User: The target is salivary lipocalin from the pig family: MKLLLLLCLGLTLASSHKEAGQDVVTSNFDASKIAGEWYSILLASDAKENIEENGSMRVFVEHIRVLDNSSLAFKFQRKVNGECTDFYAVCDKVGDGVYTVAYYGENKFRLLEVNYSDYVILHLVNVNGDKTFQLMEFYGRKPDVEPKLKDKFVEICQQYGIIKENIIDLTKIDRCFQLRGSGGVQESSAE
The starting design is a 65-residue minibinder: VIFDDLSSDEDYREITRLFQEAVRYAWNSKSENAAKQIRQVSKLFKEAAKKNVSGFRQEALEILQ

Computed backbone of the complex, before any changes:
């Protein structure tokens, strides 16, 4: 379901995604509670090339700050030519739990589920010229989460038309933990 | 498309690199003004299509003081 169309028509979400979408919109979303340390746990896309090795969307979130204009600043890592590197993005608020950011195209994302002390699930649509794709991300407050939450993410991805083969469990790869200020869990390396 | 007006791919890459460095500096500064500085650098980056690399660098340095 395209976020922009859903925002314009509002009413089309009431029948199929009412509680998730309307709960986020009507739940008094508090961006200040999203701030702080996060870990990228799961990553999914209907355009697999963007989340594969060296893909622009294969990112590992470290920290979110809330800016004084309600924008969110993300600190994250990517591997660039095999080397872990820090990056920053600033996302502009366009609604409760809805943001835009320029990053390898124009992106609009919505927080689908928020548990401020545990996890976030977000859905993003990228537009780059004539091409568009979806991205789904799972962030955890801890470096991993229980299998039940991973199963929930898979079910949500499938509802958005993202096949299970296009879902990556980032806990199984190098997430550049050595660059994190928090010291992160050492997941390396034996693999 | 945010930076279609830039004169070359080299200028866009350099402005992007300078944006990353400026935000990194503000992020790590322990300044109570860090969030404001990050916001201001972000605004400057969005306006960079009308500036050259030297102008971006100079204005970013002024923000980070």
Where do they meet?

Expert: Mainly on the target's strands. All structures and binding effects here are computed, not measured.

On binder helix 1, Gln20, Val23 and Arg24 cover target Asp86 to Tyr88, while Trp27 lies among target His63, Arg65, Ala73, Phe74, Lys75 and Tyr88. On binder helix 2, Ala35 and Ile38 touch target Leu67, Ser42 meets target Val90, and Arg39 and Lys46 form salt bridges with target Asp68 and Asp92, respectively. Each design makes swaps in the parent, the best binder so far.

User: Are Phe19→Tyr, Ala35→Leu and Ser42→Arg predicted to hurt binding?

Expert: Yes, severely, so the starting design remains the parent. All three enlarge side chains facing target Leu67, Tyr88 or Val90. Crowding is plausible, but the variant has no reliable placement from which to judge.

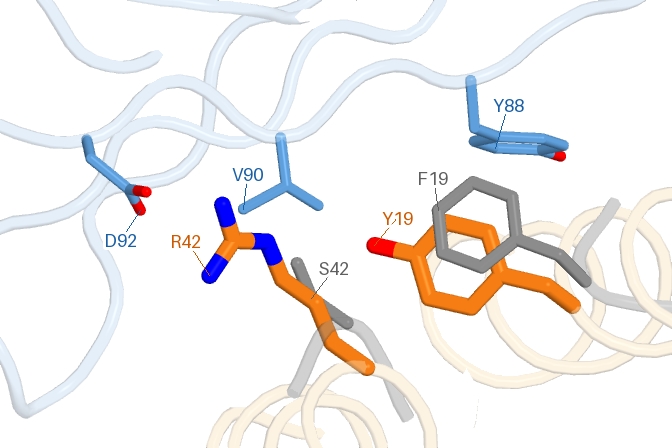
Ser42→Arg and Phe19→Tyr are overlaid on the parent's pose, with old side chains gray, new ones orange, and target Tyr88, Val90 and Asp92 blue. Each close-up shows one of several predicted models, with close polar atoms joined by dashes; the description keeps to bonds found in a majority of the models.

User: If Val23→Thr, Arg24→Tyr and Ser42→Asp go in, is the modelled complex more or less stable?

Expert: About equally stable in the prediction, so the parent stays. The pose shifts, but binder Thr23 and Tyr24 still rest on target Tyr88. Position 24 loses its hydrogen bond to the target Asp86 backbone, and binder Asp42 brings a like charge near target Asp92, with no evident net cost.

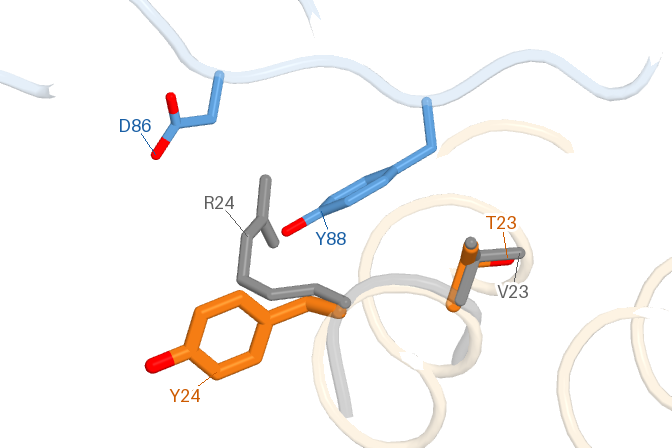
Arg24→Tyr and Val23→Thr appear with target Asp86 and Tyr88.

User: Would you expect Val1→Ala, Arg24→His and Ala35→Arg to destabilise the complex?

Expert: No, I expect it to be stabilised, and this becomes the parent. Binder His24 trades the hydrogen bond to target Asp86 for one to target Tyr88, still packing against it. Binder Arg35 keeps touching target Leu67 and bonds to the target Val66 backbone, though it nears the positive target Arg65. Either new bond may help; binder position 1 makes no lasting contact.

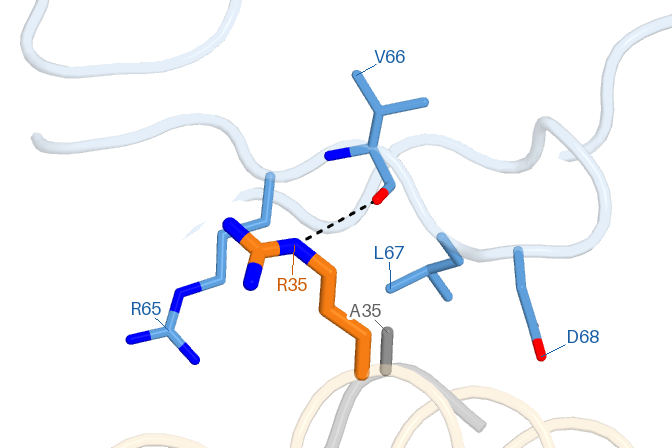
Ala35→Arg is shown beside target Arg65, Val66, Leu67 and Asp68.

User: Would Lys36→His, Arg39→Tyr and Ser42→Gly hurt the predicted grip?

Expert: No, predicted binding holds steady, and the swaps are not kept. Binder His36 hydrogen-bonds to target Asp68, which lysine only grazes. Binder Tyr39 gives up the salt bridge to that aspartate, spreads onto target Leu67 and Ser71, and bonds to target Asn69. As the pose shifts, binder Gly42 nearly leaves target Val90, binder Phe19 settles there, and binder Phe3 reaches target Tyr104. Gains and losses may cancel.

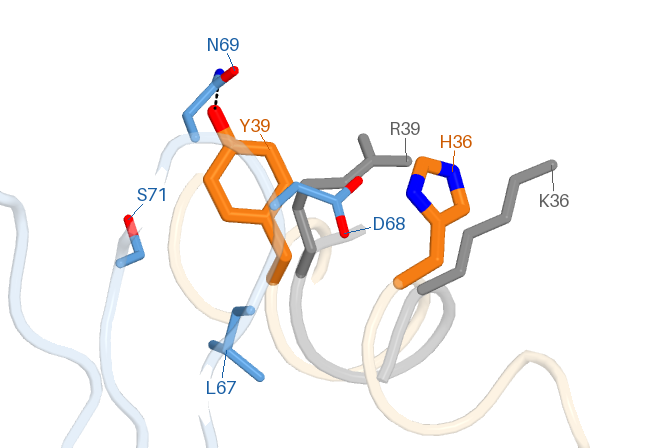
Arg39→Tyr and Lys36→His appear with target Leu67, Asp68, Asn69 and Ser71.

User: Do His24→Glu, Arg39→Tyr and Ser42→Gly hurt computed binding?

Expert: No, computed binding is essentially unchanged, and the parent stays. Binder Tyr39, Gly42 and Phe19 behave as in the previous design. Binder Glu24 loses the hydrogen bond to target Tyr88 and sits near the negative target Asp86, while a shifted pose separates binder Arg35 from target Arg65. One repulsion may simply replace another.

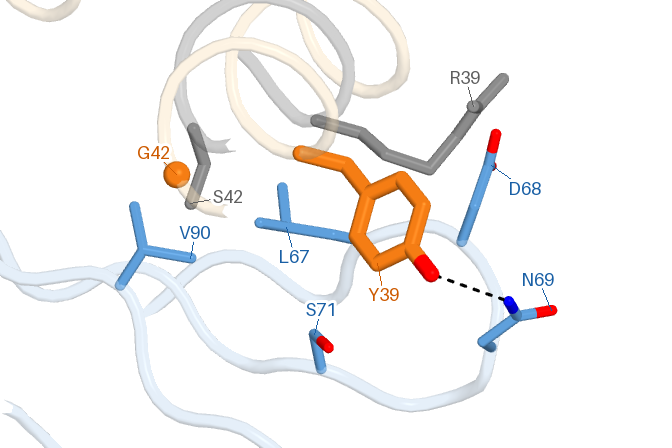
Arg39→Tyr and Ser42→Gly appear with target Leu67, Asp68, Asn69, Ser71 and Val90.

User: With Ala1→Leu, Phe19→Trp and Tyr25→Glu, is the modelled complex more or less stable?

Expert: It is modelled as far less stable, so the swaps are dropped. Binder Trp19 presses against target Tyr88, Ala89 and Val90, a patch phenylalanine only brushes. Binder positions 1 and 25 have no steady partner before or after. The contacts do not explain the loss.

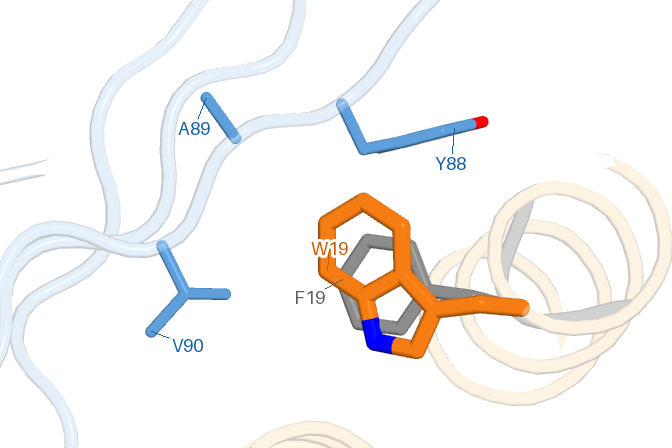
Phe19→Trp is drawn with target Tyr88, Ala89 and Val90.

User: Would you expect Arg35→Asn, Lys46→Arg and Ala49→Gly to destabilise the complex?

Expert: No, it is predicted to be stabilised, making this the new parent. Binder Asn35 stays against target Leu67 and, although the bond to target Val66 goes, now hydrogen-bonds to target Arg65. Replacing a like charge with a neutral partner plausibly helps, but other things change too: the pose shifts, and binder Phe3 meets target Phe87, Tyr103 and Tyr104. Binder Arg46 preserves the salt bridge to target Asp92, and binder position 49 remains off the interface.

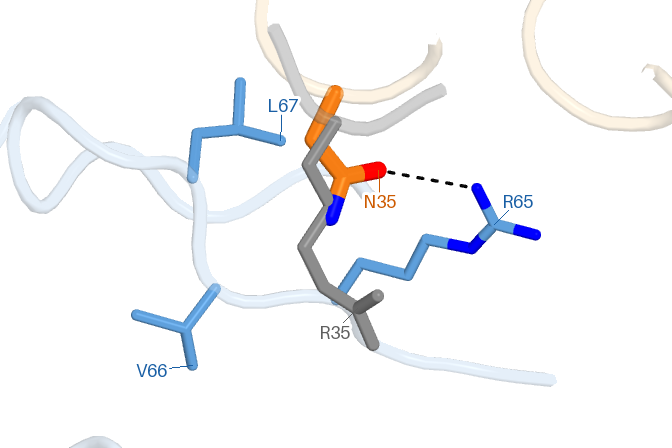
Arg35→Asn is shown with target Arg65, Val66 and Leu67.

User: Would Asp4→Glu, Asn28→Tyr and Ile38→Val hurt the predicted grip?

Expert: Yes, predicted binding weakens, and the parent stands. Binder Tyr28 reaches target Lys75 and Gly183, hydrogen-bonding to the lysine, whereas asparagine merely skims target Tyr88. However, binder positions 3 and 4 both let go of target Tyr104, and the shorter binder Val38 may cover target Leu67 less well. No swap can be singled out.

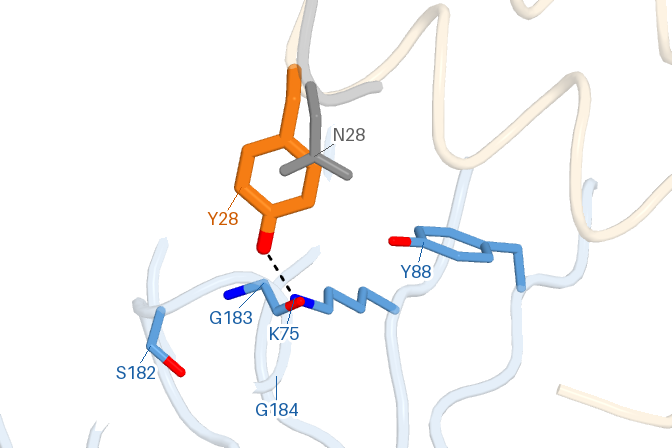
Asn28→Tyr appears with target Lys75, Tyr88 and Ser182 to Gly184.

User: Are Phe3→Pro, Asp5→Ser and Arg39→Tyr predicted to hurt binding?

Expert: No, predicted binding is about the same, so the parent is retained. Binder position 3 loses its aromatic packing and its backbone bonds to target Ala102 and Tyr104. Binder position 5 also disengages, breaking a salt bridge to target Arg78. Either these contacts matter little, or binder Tyr39 compensates by lying across target Leu67, Asp68, Asn69 and Ser71.

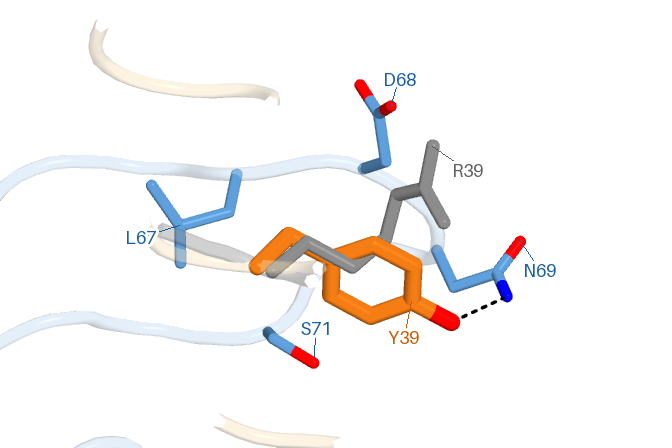
Arg39→Tyr is drawn beside target Leu67, Asp68, Asn69 and Ser71.

User: If Phe3→His, Trp27→Val and Arg39→Met go in, is the computed complex more or less stable?

Expert: Much less stable by prediction, and nothing carries forward. In a shifted pose, binder Val27 reaches only target Tyr88, leaving most of tryptophan's broad footprint. That is a likely cause, although binder His3 also detaches and binder Met39 cannot form the salt bridge to target Asp68.

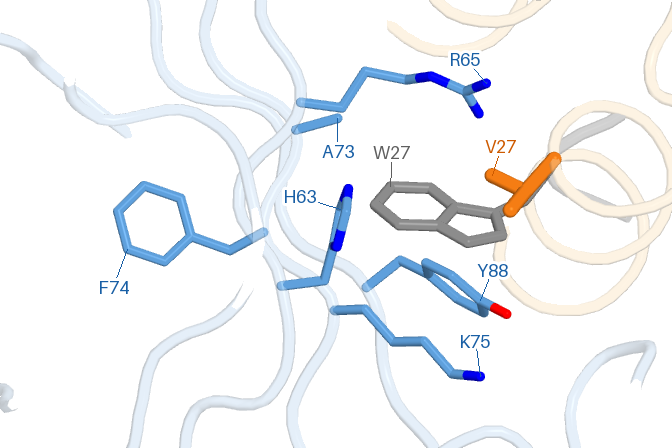
Trp27→Val appears with target His63, Arg65, Ala73, Phe74, Lys75 and Tyr88.

User: Would you expect Lys30→Ile, Ala34→Leu and Asn35→Gln to destabilise the complex?

Expert: Yes, strong destabilisation is predicted, so the parent stays. In the parent, Lys30 is a loop residue off the interface, Ala34 grazes target Arg65, and Asn35 bonds to that arginine. Longer side chains might disturb this fit, but the variant's position is too uncertain to tell.

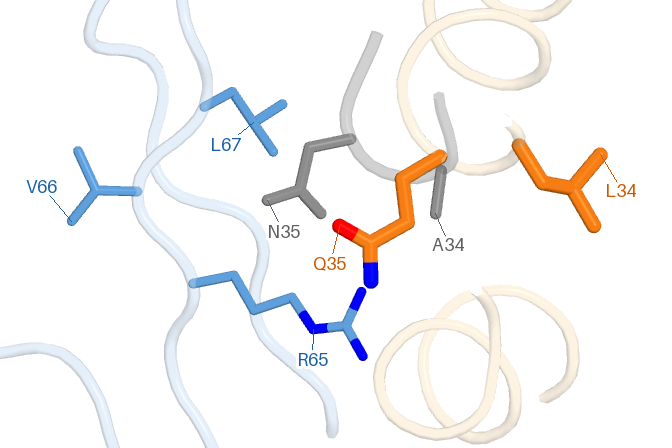
Asn35→Gln and Ala34→Leu are overlaid on the parent's pose beside target Arg65, Val66 and Leu67.

User: Would Phe3→Ile, His24→Ile and Arg39→Ser hurt the modelled grip?

Expert: Yes, modelled binding weakens greatly, and the design is set aside. Binder Ile24 still touches target Tyr88 but cannot hydrogen-bond through its side chain. The short binder Ser39 touches target Leu67 instead of Asp68 and Asn69, and binder Ile3 holds none of phenylalanine's contacts. These losses probably add up.

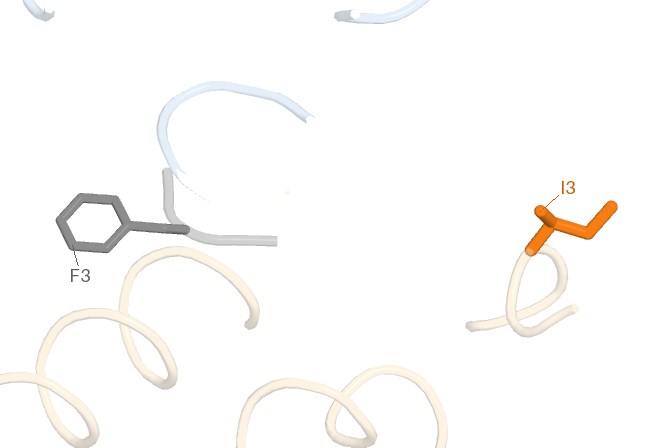
Phe3→Ile is shown with the parent overlaid on the new pose and no target residue close enough to draw.

User: On the current parent, do Lys36→His, Arg39→Tyr and Ser42→Gly hurt predicted binding?

Expert: No, they are predicted to help, and this becomes the parent. Binder His36 again bonds to target Asp68, and binder Tyr39 exchanges a salt bridge for broader packing and a bond to target Asn69. Binder Phe19 settles on target Val90, perhaps using room left by glycine, while binder Phe3 loses its aromatic packing.

The same swaps make no clear difference on the earlier parent, so their value appears to depend on binder Asn35, Arg46 or Gly49, or the pose that comes with them.

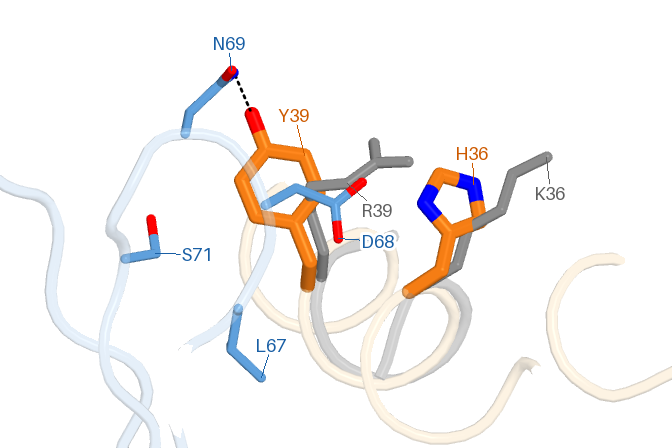
Arg39→Tyr and Lys36→His are shown with target Leu67, Asp68, Asn69 and Ser71.

User: With Gln20→Phe, Trp27→Phe and Tyr39→Met, is the modelled complex more or less stable?

Expert: Far less stable in the model, so the parent holds. Binder Phe20 loses glutamine's hydrogen bond to the target Tyr88 backbone. Binder Met39 loses the bond to target Asn69 and contact with target Ser71, and the smaller ring of binder Phe27 no longer reaches target Phe74. A new bond from binder Asn28 to target Tyr88 apparently cannot compensate.

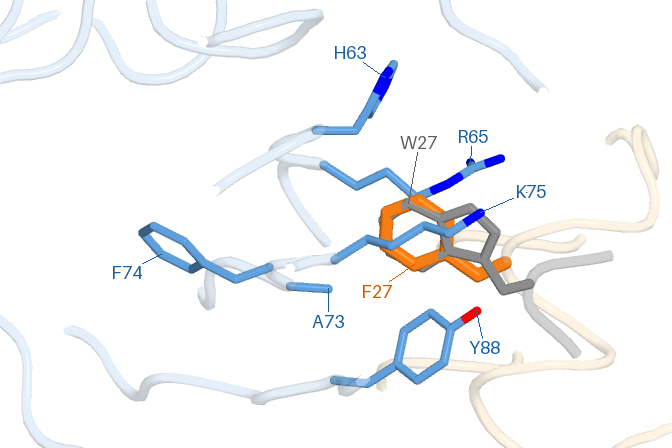
Trp27→Phe is drawn with target His63, Arg65, Ala73, Phe74, Lys75 and Tyr88.

User: Would you expect His24→Glu, Gln37→Lys and Glu62→Arg to destabilise the complex?

Expert: No, expected stability stays about the same, and the parent is unchanged. Binder Glu24 again keeps its packing on target Tyr88, loses the hydrogen bond and nears target Asp86. Binder positions 37 and 62 remain off the interface. This suggests histidine's bond is dispensable.

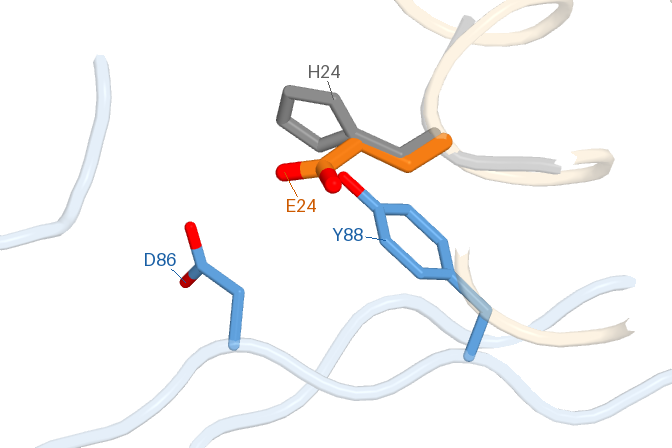
His24→Glu appears beside target Asp86 and Tyr88.

User: Would Trp27→Tyr, Asn35→Leu and Arg46→Glu hurt the predicted grip?

Expert: Yes, predicted binding falls sharply, and the swaps are discarded. No dependable pose emerges, so the parent's contacts offer the only clues. Binder Tyr27 has less ring surface, binder Leu35 lacks the amide that suits target Arg65, and binder Glu46 could turn attraction to target Asp92 into repulsion.

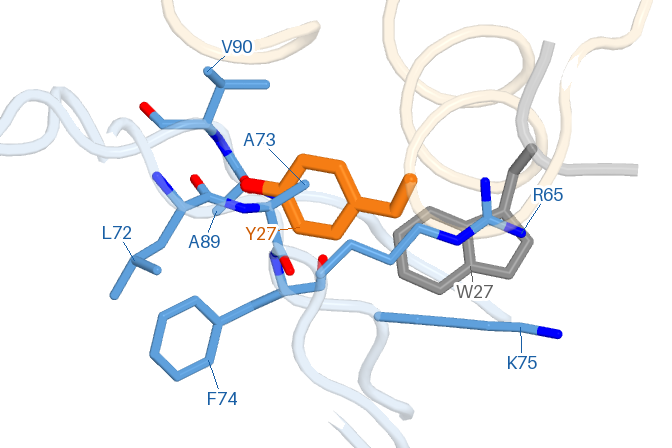
Trp27→Tyr is overlaid on the parent's pose near target Arg65, Leu72 to Lys75, Ala89 and Val90.

User: Do Gln20→Arg, Val23→Phe and Arg46→Gln hurt computed binding?

Expert: Yes, computed binding is much weaker, so the parent remains. At binder position 20, the hydrogen bond moves from the backbone of target Tyr88 to that of Asp86. Binder Phe23 extends onto target Val90, possibly displacing binder Phe19, which loses that contact. Binder Gln46 hydrogen-bonds to target Asp92, and the salt bridge passes to binder Lys43. The rearranged contacts seem poor substitutes.

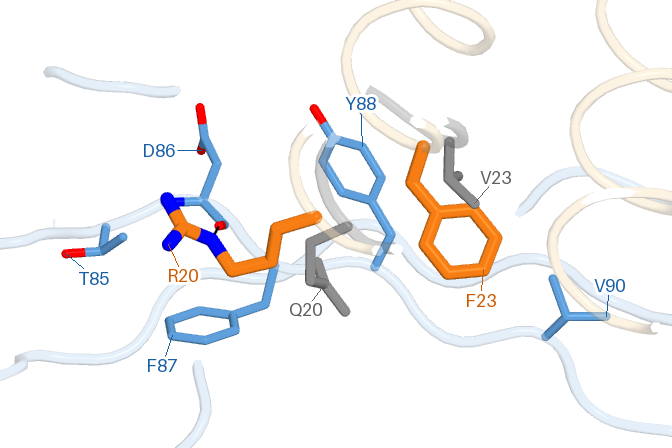
Gln20→Arg and Val23→Phe appear with target Thr85 to Tyr88 and Val90.

User: Which design is best overall?

Expert: The current parent, predicted to bind far better than the start: AIFDDLSSDEDYREITRLFQEAVHYAWNSKSENANHQIYQVGKLFREAGKKNVSGFRQEALEILQ

It carries Val1→Ala, Arg24→His, Ala35→Asn, Lys36→His, Arg39→Tyr, Ser42→Gly, Lys46→Arg and Ala49→Gly, and its interface is modelled with confidence.

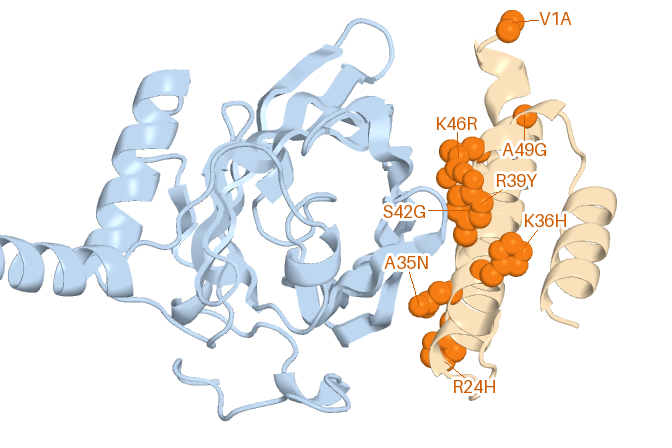
The whole final complex shows the target in pale blue and the binder in pale orange, with side chains that differ from the start as orange spheres.

User: What does this target want from a binder?

Expert: Because the swaps come in groups, individual preferences are inferences. On binder helix 1, the predictions favor tryptophan at 27 to span the patch from target His63 to Tyr88, glutamine at 20 to bond to the target Tyr88 backbone, and phenylalanine at 19 against target Val90. Target Tyr88 also suits a compact valine or threonine at binder 23 and a packing partner at the more permissive binder 24.

On binder helix 2, they favor neutral, polar asparagine at 35 for target Arg65, isoleucine at 38 for target Leu67, and a positive charge at 46 for target Asp92. In that setting, they favor binder His36 and Tyr39 bonding to target Asp68 and Asn69, together with binder Gly42.

They argue against shrinking binder Trp27, enlarging Phe19 or Val23, replacing Gln20, putting leucine or glutamine at 35, removing the positive charge at 46, and using methionine or serine at 39.